# Reading a nanobody's interface with an HPt domain

The target, an HPt domain-containing protein: MSTIIDETCLENMQSLLGDQFSDTLEFCLTEFERLENEVKMTINSDLEAATRNAHSLKSNAAQFGAMSLSDVAREIEMALLANEVEKAKAEIDNLSEQVVASKSKLQHWITSSV

The starting nanobody: EVQLVESGGGLVQPGGSLRLSCAASGRTLDYLILGWYRQAPGKGRELVAGIVELFGVAGYADSVKGRFTISRDNAKNTLYLQMNSLRPEDTAVYYCAFKAIDDEGEPVTLEDYWGQGTLVTVSS

The predicted pose of the binder on its target:
């Protein structure tokens, strides 16, 4: 699965957030890892929490242009809402791959923009 | 689909004010940025003001900070741009556009739904 970053979204976020852009994006990257771990920890035992965590990851990723990560998180959220837990679990490896790849690309953006 | 209709442009003297409106209709999407853009003759399109949905905050390009105010009325599904202390360099066609995720999870820029925009001319 390819990794898709919407750089126009990043440019718009940088324009709107100004001096706060780098710190806000850094926080978002830590949220990617935290929310991925929360999905994994809750998916077998707390369906509501897993759904909320997947939803949050979808929203955080999309806001900063991590569109492929957002899409995988959305697939997990939709499967959980449909009570299709095994379908959601089948996407966990893709989620982990997307978190790593998307963070790497966004971190390069921050380094290049400083 | 989603339709965006801009209005409120016109001819105004330097130092004047205008209020632009953007009425949105059609299906509801998961919005990320609700934005006002402008394009001056011979220039590219630039984002001048936006609401960042995740954080619920308004942001502005440096060139308009302190002079422009973005707001919305969710009941009317309308985005506004209050433009004060207008200058000749603010002359442009103004467009609203929303960045969103569709119901299939694909990123959507509503730039494909640009209307004709609304012309703002600031001249003596």
């Amino acid at each position: 699965m390819s990794t898709i970053i919407d750089e126009t979204c990043l440019e718009n976020m940088q324009s709107l957030l100004g001096d706060q852009f780098s710190d806000t994006l850094e926080f978002c990257l830590t949220e990617f890892e935290r929310l991925e771990n929360e999905v994994k920890m809750t998916i077998n035992s707390d369906l509501e929490a897993a759904t909320r965590n997947a939803h949050s990851l979808k929203s955080n990723a999309a806001q900063f242009g991590a569109m492929s990560l957002s899409d995988v998180a959305r697939e997990i959220e939709m499967a959980l809402l449909a009570n299709e837990v095994e379908k959601a679990k089948a996407e966990i490896d893709n989620l982990s791959e997307q978190v790593v790849a998307s963070k790497s690309k966004l971190q390069h953006w921050i380094t290049s923009s400083v | 689909e989603v339709q965006l209709v801009e209005s409120g442009g016109g001819l105004v003297q330097p130092g004047g004010s205008l209020r632009l409106s953007c009425a949105a209709s059609g299906r509801t999407l998961d919005y990320l940025i609700l934005g006002w853009y402008r394009q001056a003759p011979g220039k590219g399109r630039e984002l001048v003001a936006g609401i960042v949905e995740l954080f619920g905050v308004a942001g502005y390009a440096d060139s308009v900070k302190g002079r422009f105010t973005i707001s919305r009325d969710n009941a009317k599904n309308t985005l506004y741009l209050q433009m004060n202390s207008l200058r000749p360099e603010d002359t442009a066609v103004y467009y609203c556009a929303f960045k969103a995720i569709d119901d299939e999870g694909e990123p959507v820029t509503l730039e494909d739904y640009w209307g004709q925009g609304t012309l703002v001319t600031v001249s003596s």

The site is mostly helical. On the target, Met13, Leu16, Leu17, Phe27 and Phe64 offer hydrophobic surface, Ser59, Asn60 and Gln63 are polar, and Lys58, Asp71 and Arg74 carry charge. Numbering runs sequentially along each chain, rather than by an antibody scheme.

All structures and outcomes here are a model's predictions, plausible but never measured. Each round alters the nanobody and compares it with the reference, the best design so far.

## The three binding loops

Round 1. What comes of changing glycine 105 to threonine in CDR3?

Result: The design ranks far better and becomes the reference. Either residue only grazes the target's Arg74, so the benefit seems indirect, perhaps from a stiffer loop. Elsewhere, the binder's Asp103 gains a salt bridge to target Lys58, and its Ile101 and Phe55 reach target Ser59 and Phe27 respectively, while its Val52 leaves target Leu16.

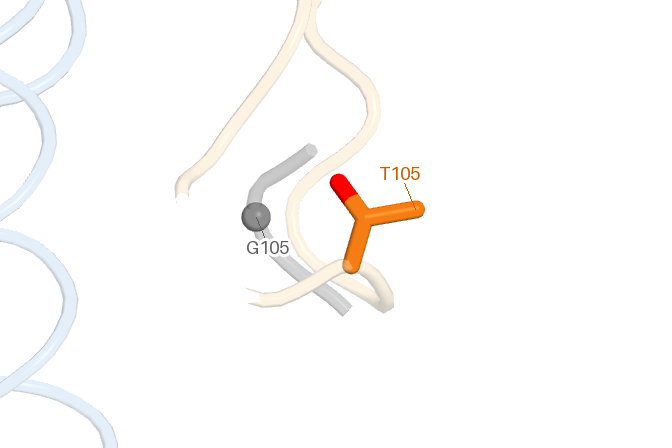
Glycine 105 to threonine, with the old binder overlaid on the new pose, the old residue gray and the new orange; target residues, blue in close-ups, are too distant to appear. These views use one predicted model apiece and draw its polar contacts as dashes; the description keeps to bonds found in a majority of the models.

Round 2. How does leucine 32 to tyrosine in CDR1 fare alongside phenylalanine 55 to tyrosine in CDR2?

Result: The pair ranks worse. Tyr32 still touches the target's Gln63 but loses leucine's backbone hydrogen bond to it and the contact with Ala62. Tyr55 keeps target Thr24 and Phe27 but leaves Phe64. This round alone cannot apportion the cost.

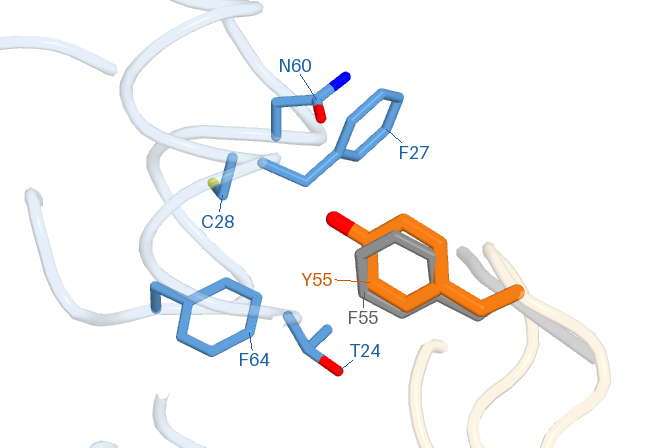
Phenylalanine 55 to tyrosine, with target Thr24, Phe27, Cys28, Asn60 and Phe64.

Round 3. What happens with glycine 59 to methionine in CDR2?

Result: It ranks far worse. Glycine hardly meets the target's Leu16, whereas methionine lies against Leu16 and Leu17. The chemistry looks compatible, so the cost may come from crowding or an altered backbone.

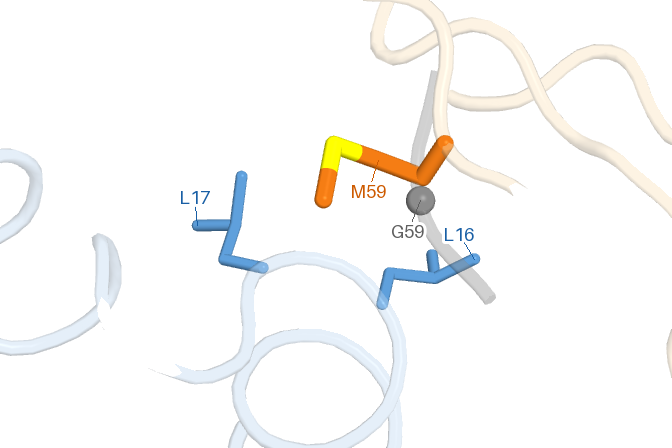
Glycine 59 to methionine, with target Leu16 and Leu17.

Round 4. Does phenylalanine 55 to leucine make a difference?

Result: The ranking hardly moves, and the reference stays. Leucine retains the target's Thr24 and trades Phe27 and Phe64 for Leu17. One set of hydrophobic contacts apparently compensates for another.

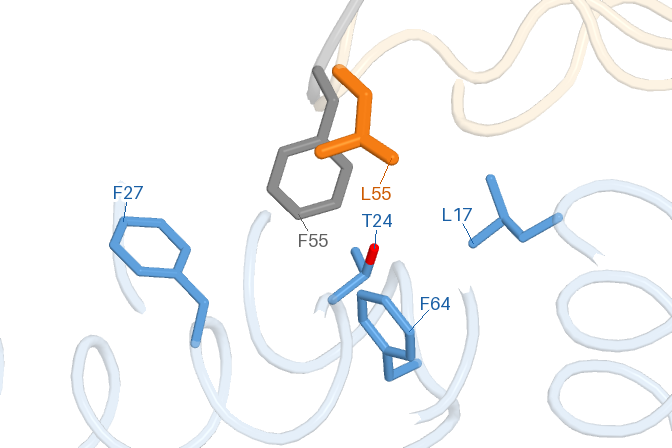
Phenylalanine 55 to leucine, with target Leu17, Thr24, Phe27 and Phe64.

## The surfaces near target Met67 and Asn60

Round 5. What follows from glutamate 106 to asparagine with leucine 110 to tryptophan, both in CDR3?

Result: Together they rank far worse. Asn106 sheds a like-charge approach to the target's Glu75 but also the salt bridge to Arg74. Trp110 spreads beyond target Met67 to Asp6, Cys9 and Ala62, while binder Ile101 loses target Ser59. Lost charge pairing or added bulk could be responsible.

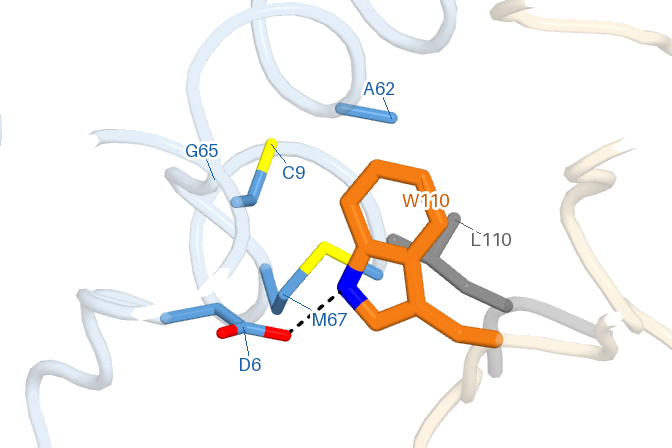
Leucine 110 to tryptophan, with target Asp6, Cys9, Ala62, Gly65 and Met67.

Round 6. Where does leucine 54 to phenylalanine in CDR2 leave the design?

Result: It ranks about level, so the reference is unchanged. The ring preserves leucine's contacts with the target's Asn60 and Gln63, including the backbone hydrogen bond, and adds Glu31 and Ser56. Those polar neighbors probably offer it little reward, and binder Ile33 slips off target Leu16.

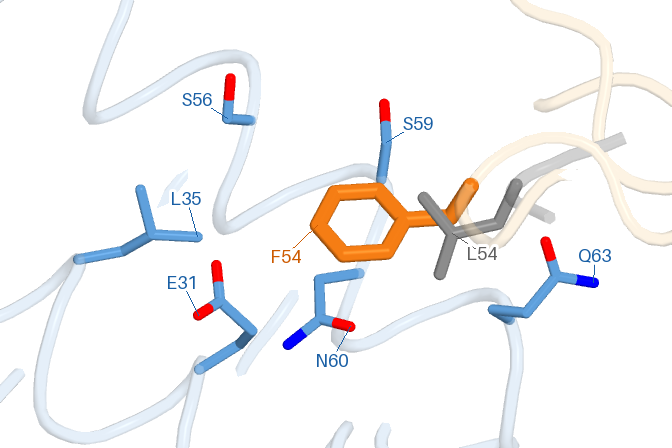
Leucine 54 to phenylalanine, with target Glu31, Leu35, Ser56, Ser59, Asn60 and Gln63.

Round 7. How about aspartate 30 to serine in CDR1, combined with leucine 110 to proline?

Result: This variant ranks far worse. Ser30 forfeits the salt bridge to the target's Lys58 and finds no stable partner. Pro110 still meets target Met67 but may distort the backbone. Binder Leu32, Phe55 and Ile101 also lose contacts, and neither substitution can be singled out.

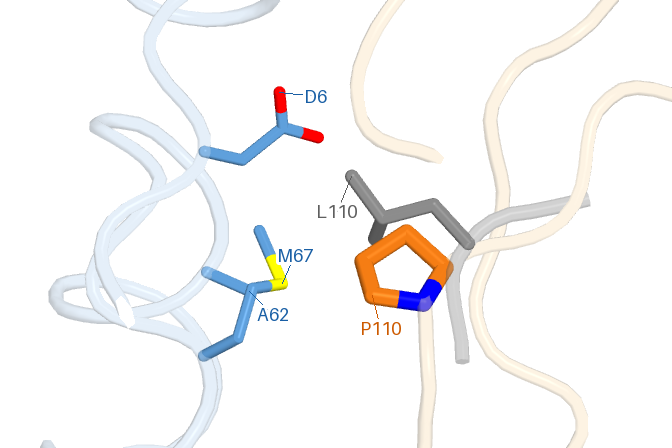
Leucine 110 to proline, with target Asp6, Ala62 and Met67.

## Around target Gln63 and Leu16

Round 8. What does leucine 32 to asparagine do?

Result: The design ranks far worse. Asparagine hydrogen-bonds to both the side chain and backbone of the target's Gln63, but gives up leucine's close fit against Ala62 and Gln63. Binder Val52 loses target Gln63 too. Nonpolar fit seems to matter more here than added hydrogen bonding.

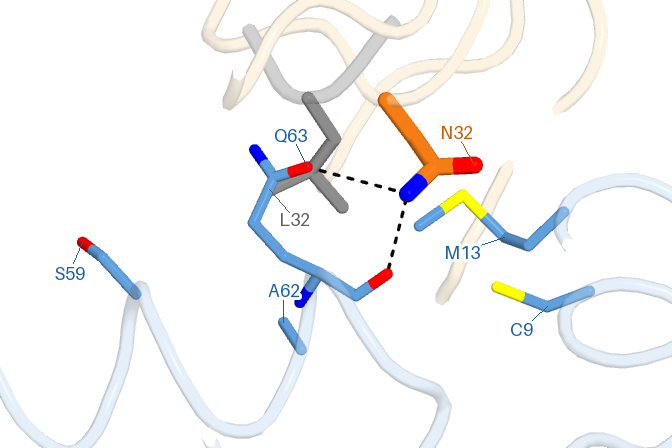
Leucine 32 to asparagine, with target Cys9, Met13, Ser59, Ala62 and Gln63.

Round 9. And leucine 32 to methionine, paired with valine 52 to aspartate in CDR2?

Result: The combination ranks far worse. Met32 reproduces leucine's contacts. Asp52 replaces valine's nonpolar contact with the target's Met13 and Gln63 with a hydrogen bond to Gln63. Burying a charge beside hydrophobic residues is a plausible cost, though it is not tested alone.

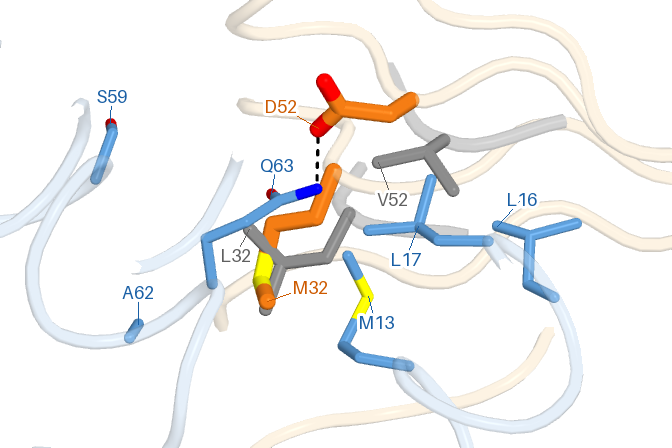
Valine 52 to aspartate and leucine 32 to methionine, with target Met13, Leu16, Leu17, Ser59, Ala62 and Gln63.

Round 10. What is the effect of threonine 109 to tryptophan in CDR3?

Result: The ranking is essentially unchanged, and the reference stands. Both side chains merely brush the target's Met67, suggesting that this position lies outside the working interface.

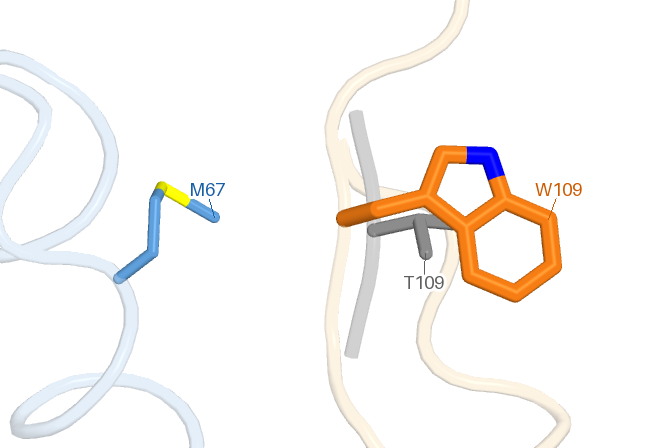
Threonine 109 to tryptophan, with target Met67.

Round 11. How does glycine 59 to arginine compare?

Result: It ranks far worse. Arginine rests against the target's Leu16 and hydrogen-bonds to Gln20, while the binder's framework Leu47 loses Leu16. As with methionine, a long side chain may disturb the surrounding fit.

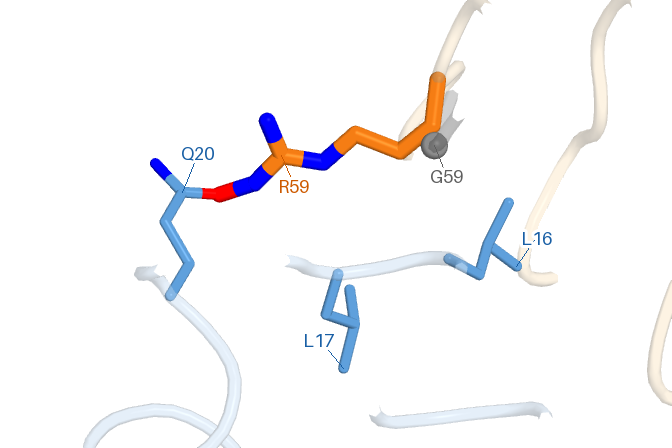
Glycine 59 to arginine, with target Leu16, Leu17 and Gln20.

Round 12. What happens when glycine 50 to lysine accompanies valine 52 to leucine in CDR2?

Result: The pair ranks far worse. In the reference, Gly50 skims the target's Leu16 and Val52 contacts Met13 and Gln63. The variant cannot be placed reliably on the target, so its contacts offer no explanation, although crowding is conceivable.

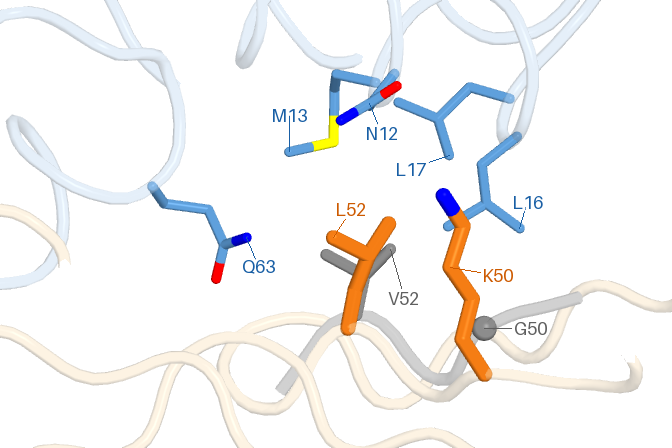
Valine 52 to leucine and glycine 50 to lysine, with target Asn12, Met13, Leu16, Leu17 and Gln63.

Round 13. How does leucine 32 to tyrosine fare by itself?

Result: Alone, it ranks far worse. Tyrosine again loses the target's Ala62 and the backbone hydrogen bond to Gln63, and binder Asp30 loses its salt bridge to target Lys58. The ring probably fits poorly. Round 2's milder decline suggests that Tyr55 offsets some of the cost there.

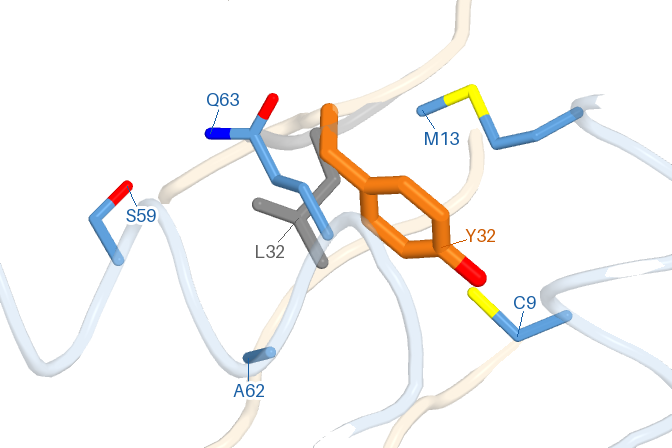
Leucine 32 to tyrosine, with target Cys9, Met13, Ser59, Ala62 and Gln63.

## The charged edge and the patch at target Phe27

Round 14. What comes of glycine 59 to threonine with aspartate 103 to glutamate in CDR3?

Result: This design ranks far worse. Thr59 contacts the target's Leu16 and hydrogen-bonds to its backbone. Glu103 keeps the salt bridge to target Lys58 and adds a backbone hydrogen bond to Arg74, while binder Ile101 loses target Ser59. Earlier rounds cast suspicion on replacing Gly59, but glutamate may contribute.

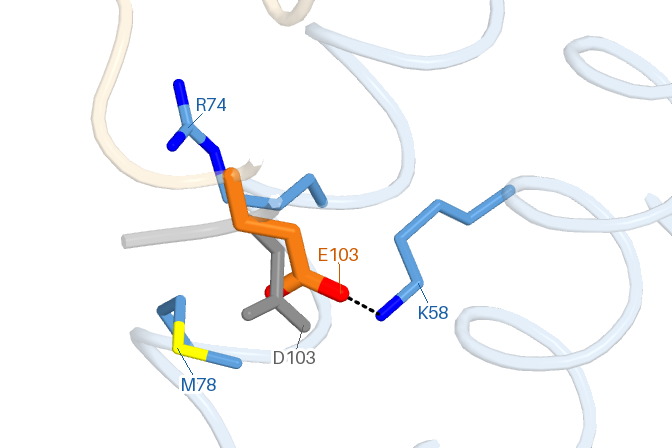
Aspartate 103 to glutamate, with target Lys58, Arg74 and Met78.

Round 15. What about isoleucine 33 to valine in CDR1, together with phenylalanine 55 to tyrosine?

Result: The pair ranks better and becomes the reference. The shorter Val33 draws back from the target's Met13 and Leu16. Tyr55 keeps target Thr24 and Phe27, exchanges Phe64 for Cys28 and hydrogen-bonds to Asn60. Binder Val57 now meets target Leu17, and the backbone of binder Ala58 hydrogen-bonds to target Gln20. CDR2 may be settling more snugly, but the gain belongs to the pair.

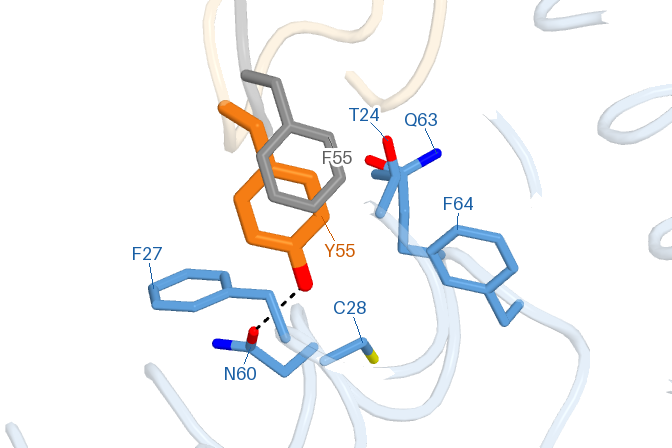
Phenylalanine 55 to tyrosine, with target Thr24, Phe27, Cys28, Asn60, Gln63 and Phe64.

Round 16. Does leucine 54 to asparagine, with valine 108 to tyrosine in CDR3, shift the ranking?

Result: They rank about the same as the reference and are not kept. Asn54 adds hydrogen bonds to the target's Ser59 and Gln63. Tyr108 keeps target Arg74, reaches Met67 and hydrogen-bonds to Ser70, but loses valine's contacts with Asp71, including a backbone hydrogen bond. Gains and losses may cancel.

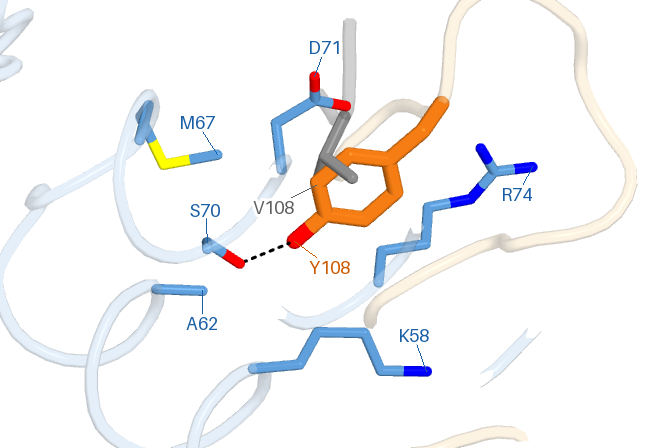
Valine 108 to tyrosine, with target Lys58, Ala62, Met67, Ser70, Asp71 and Arg74.

Round 17. What does glutamate 106 to aspartate change?

Result: The design ranks much the same, leaving the reference in place. The shorter acid preserves the salt bridge to the target's Arg74, though it sits near the like charges of Asp71 and Glu75. Either length seems adequate.

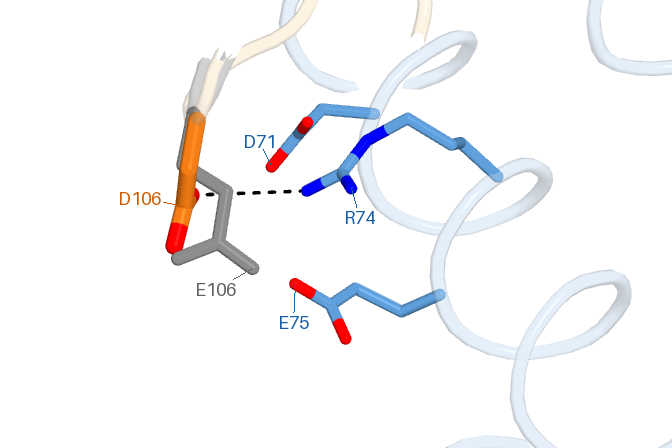
Glutamate 106 to aspartate, with target Asp71, Arg74 and Glu75.

## What this target wants from a binder

The best design comes from round 15 and carries glycine 105 to threonine, isoleucine 33 to valine and phenylalanine 55 to tyrosine. It ranks far better than the start, with a confidently predicted interface.

Its sequence: EVQLVESGGGLVQPGGSLRLSCAASGRTLDYLVLGWYRQAPGKGRELVAGIVELYGVAGYADSVKGRFTISRDNAKNTLYLQMNSLRPEDTAVYYCAFKAIDDETEPVTLEDYWGQGTLVTVSS

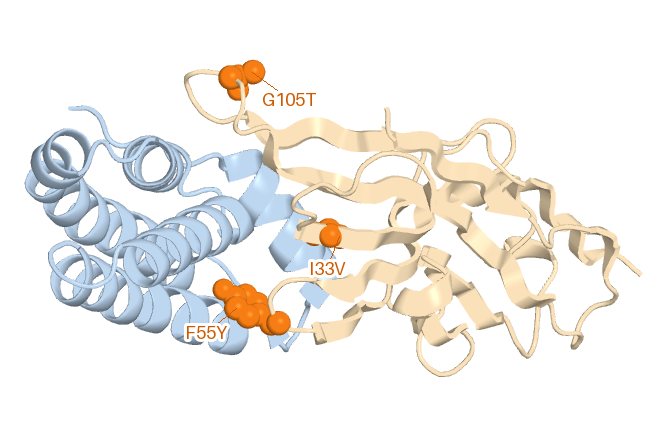
The final complex, with the target pale blue, the binder pale orange and the side chains that differ from the start as orange spheres.

The predictions favor a compact nonpolar center, with binder Leu32 against target Ala62 and Gln63, and binder Val52 against target Met13, Leu17 and Gln63. Alongside it, binder Tyr55, paired with Val33, offers a ring to target Phe27 and a hydrogen bond to Asn60. In CDR3, threonine is strongly preferred to glycine at 105 despite little direct contact.

At the charged edge, the favored design keeps acids at binder positions 30 and 103 for target Lys58, and at 106 for target Arg74. It also keeps binder Leu110 against target Met67, although the changes at 30, 103 and 110 are only tested in combinations. Binder positions 54 and 109, and perhaps 108, appear tolerant.

The predictions argue against replacing the binder's Gly59 or putting tyrosine or asparagine at 32, and less directly against charge or extra bulk at 50 and 52. On this surface, added contacts appear to be worth little when they disturb the fit already in place.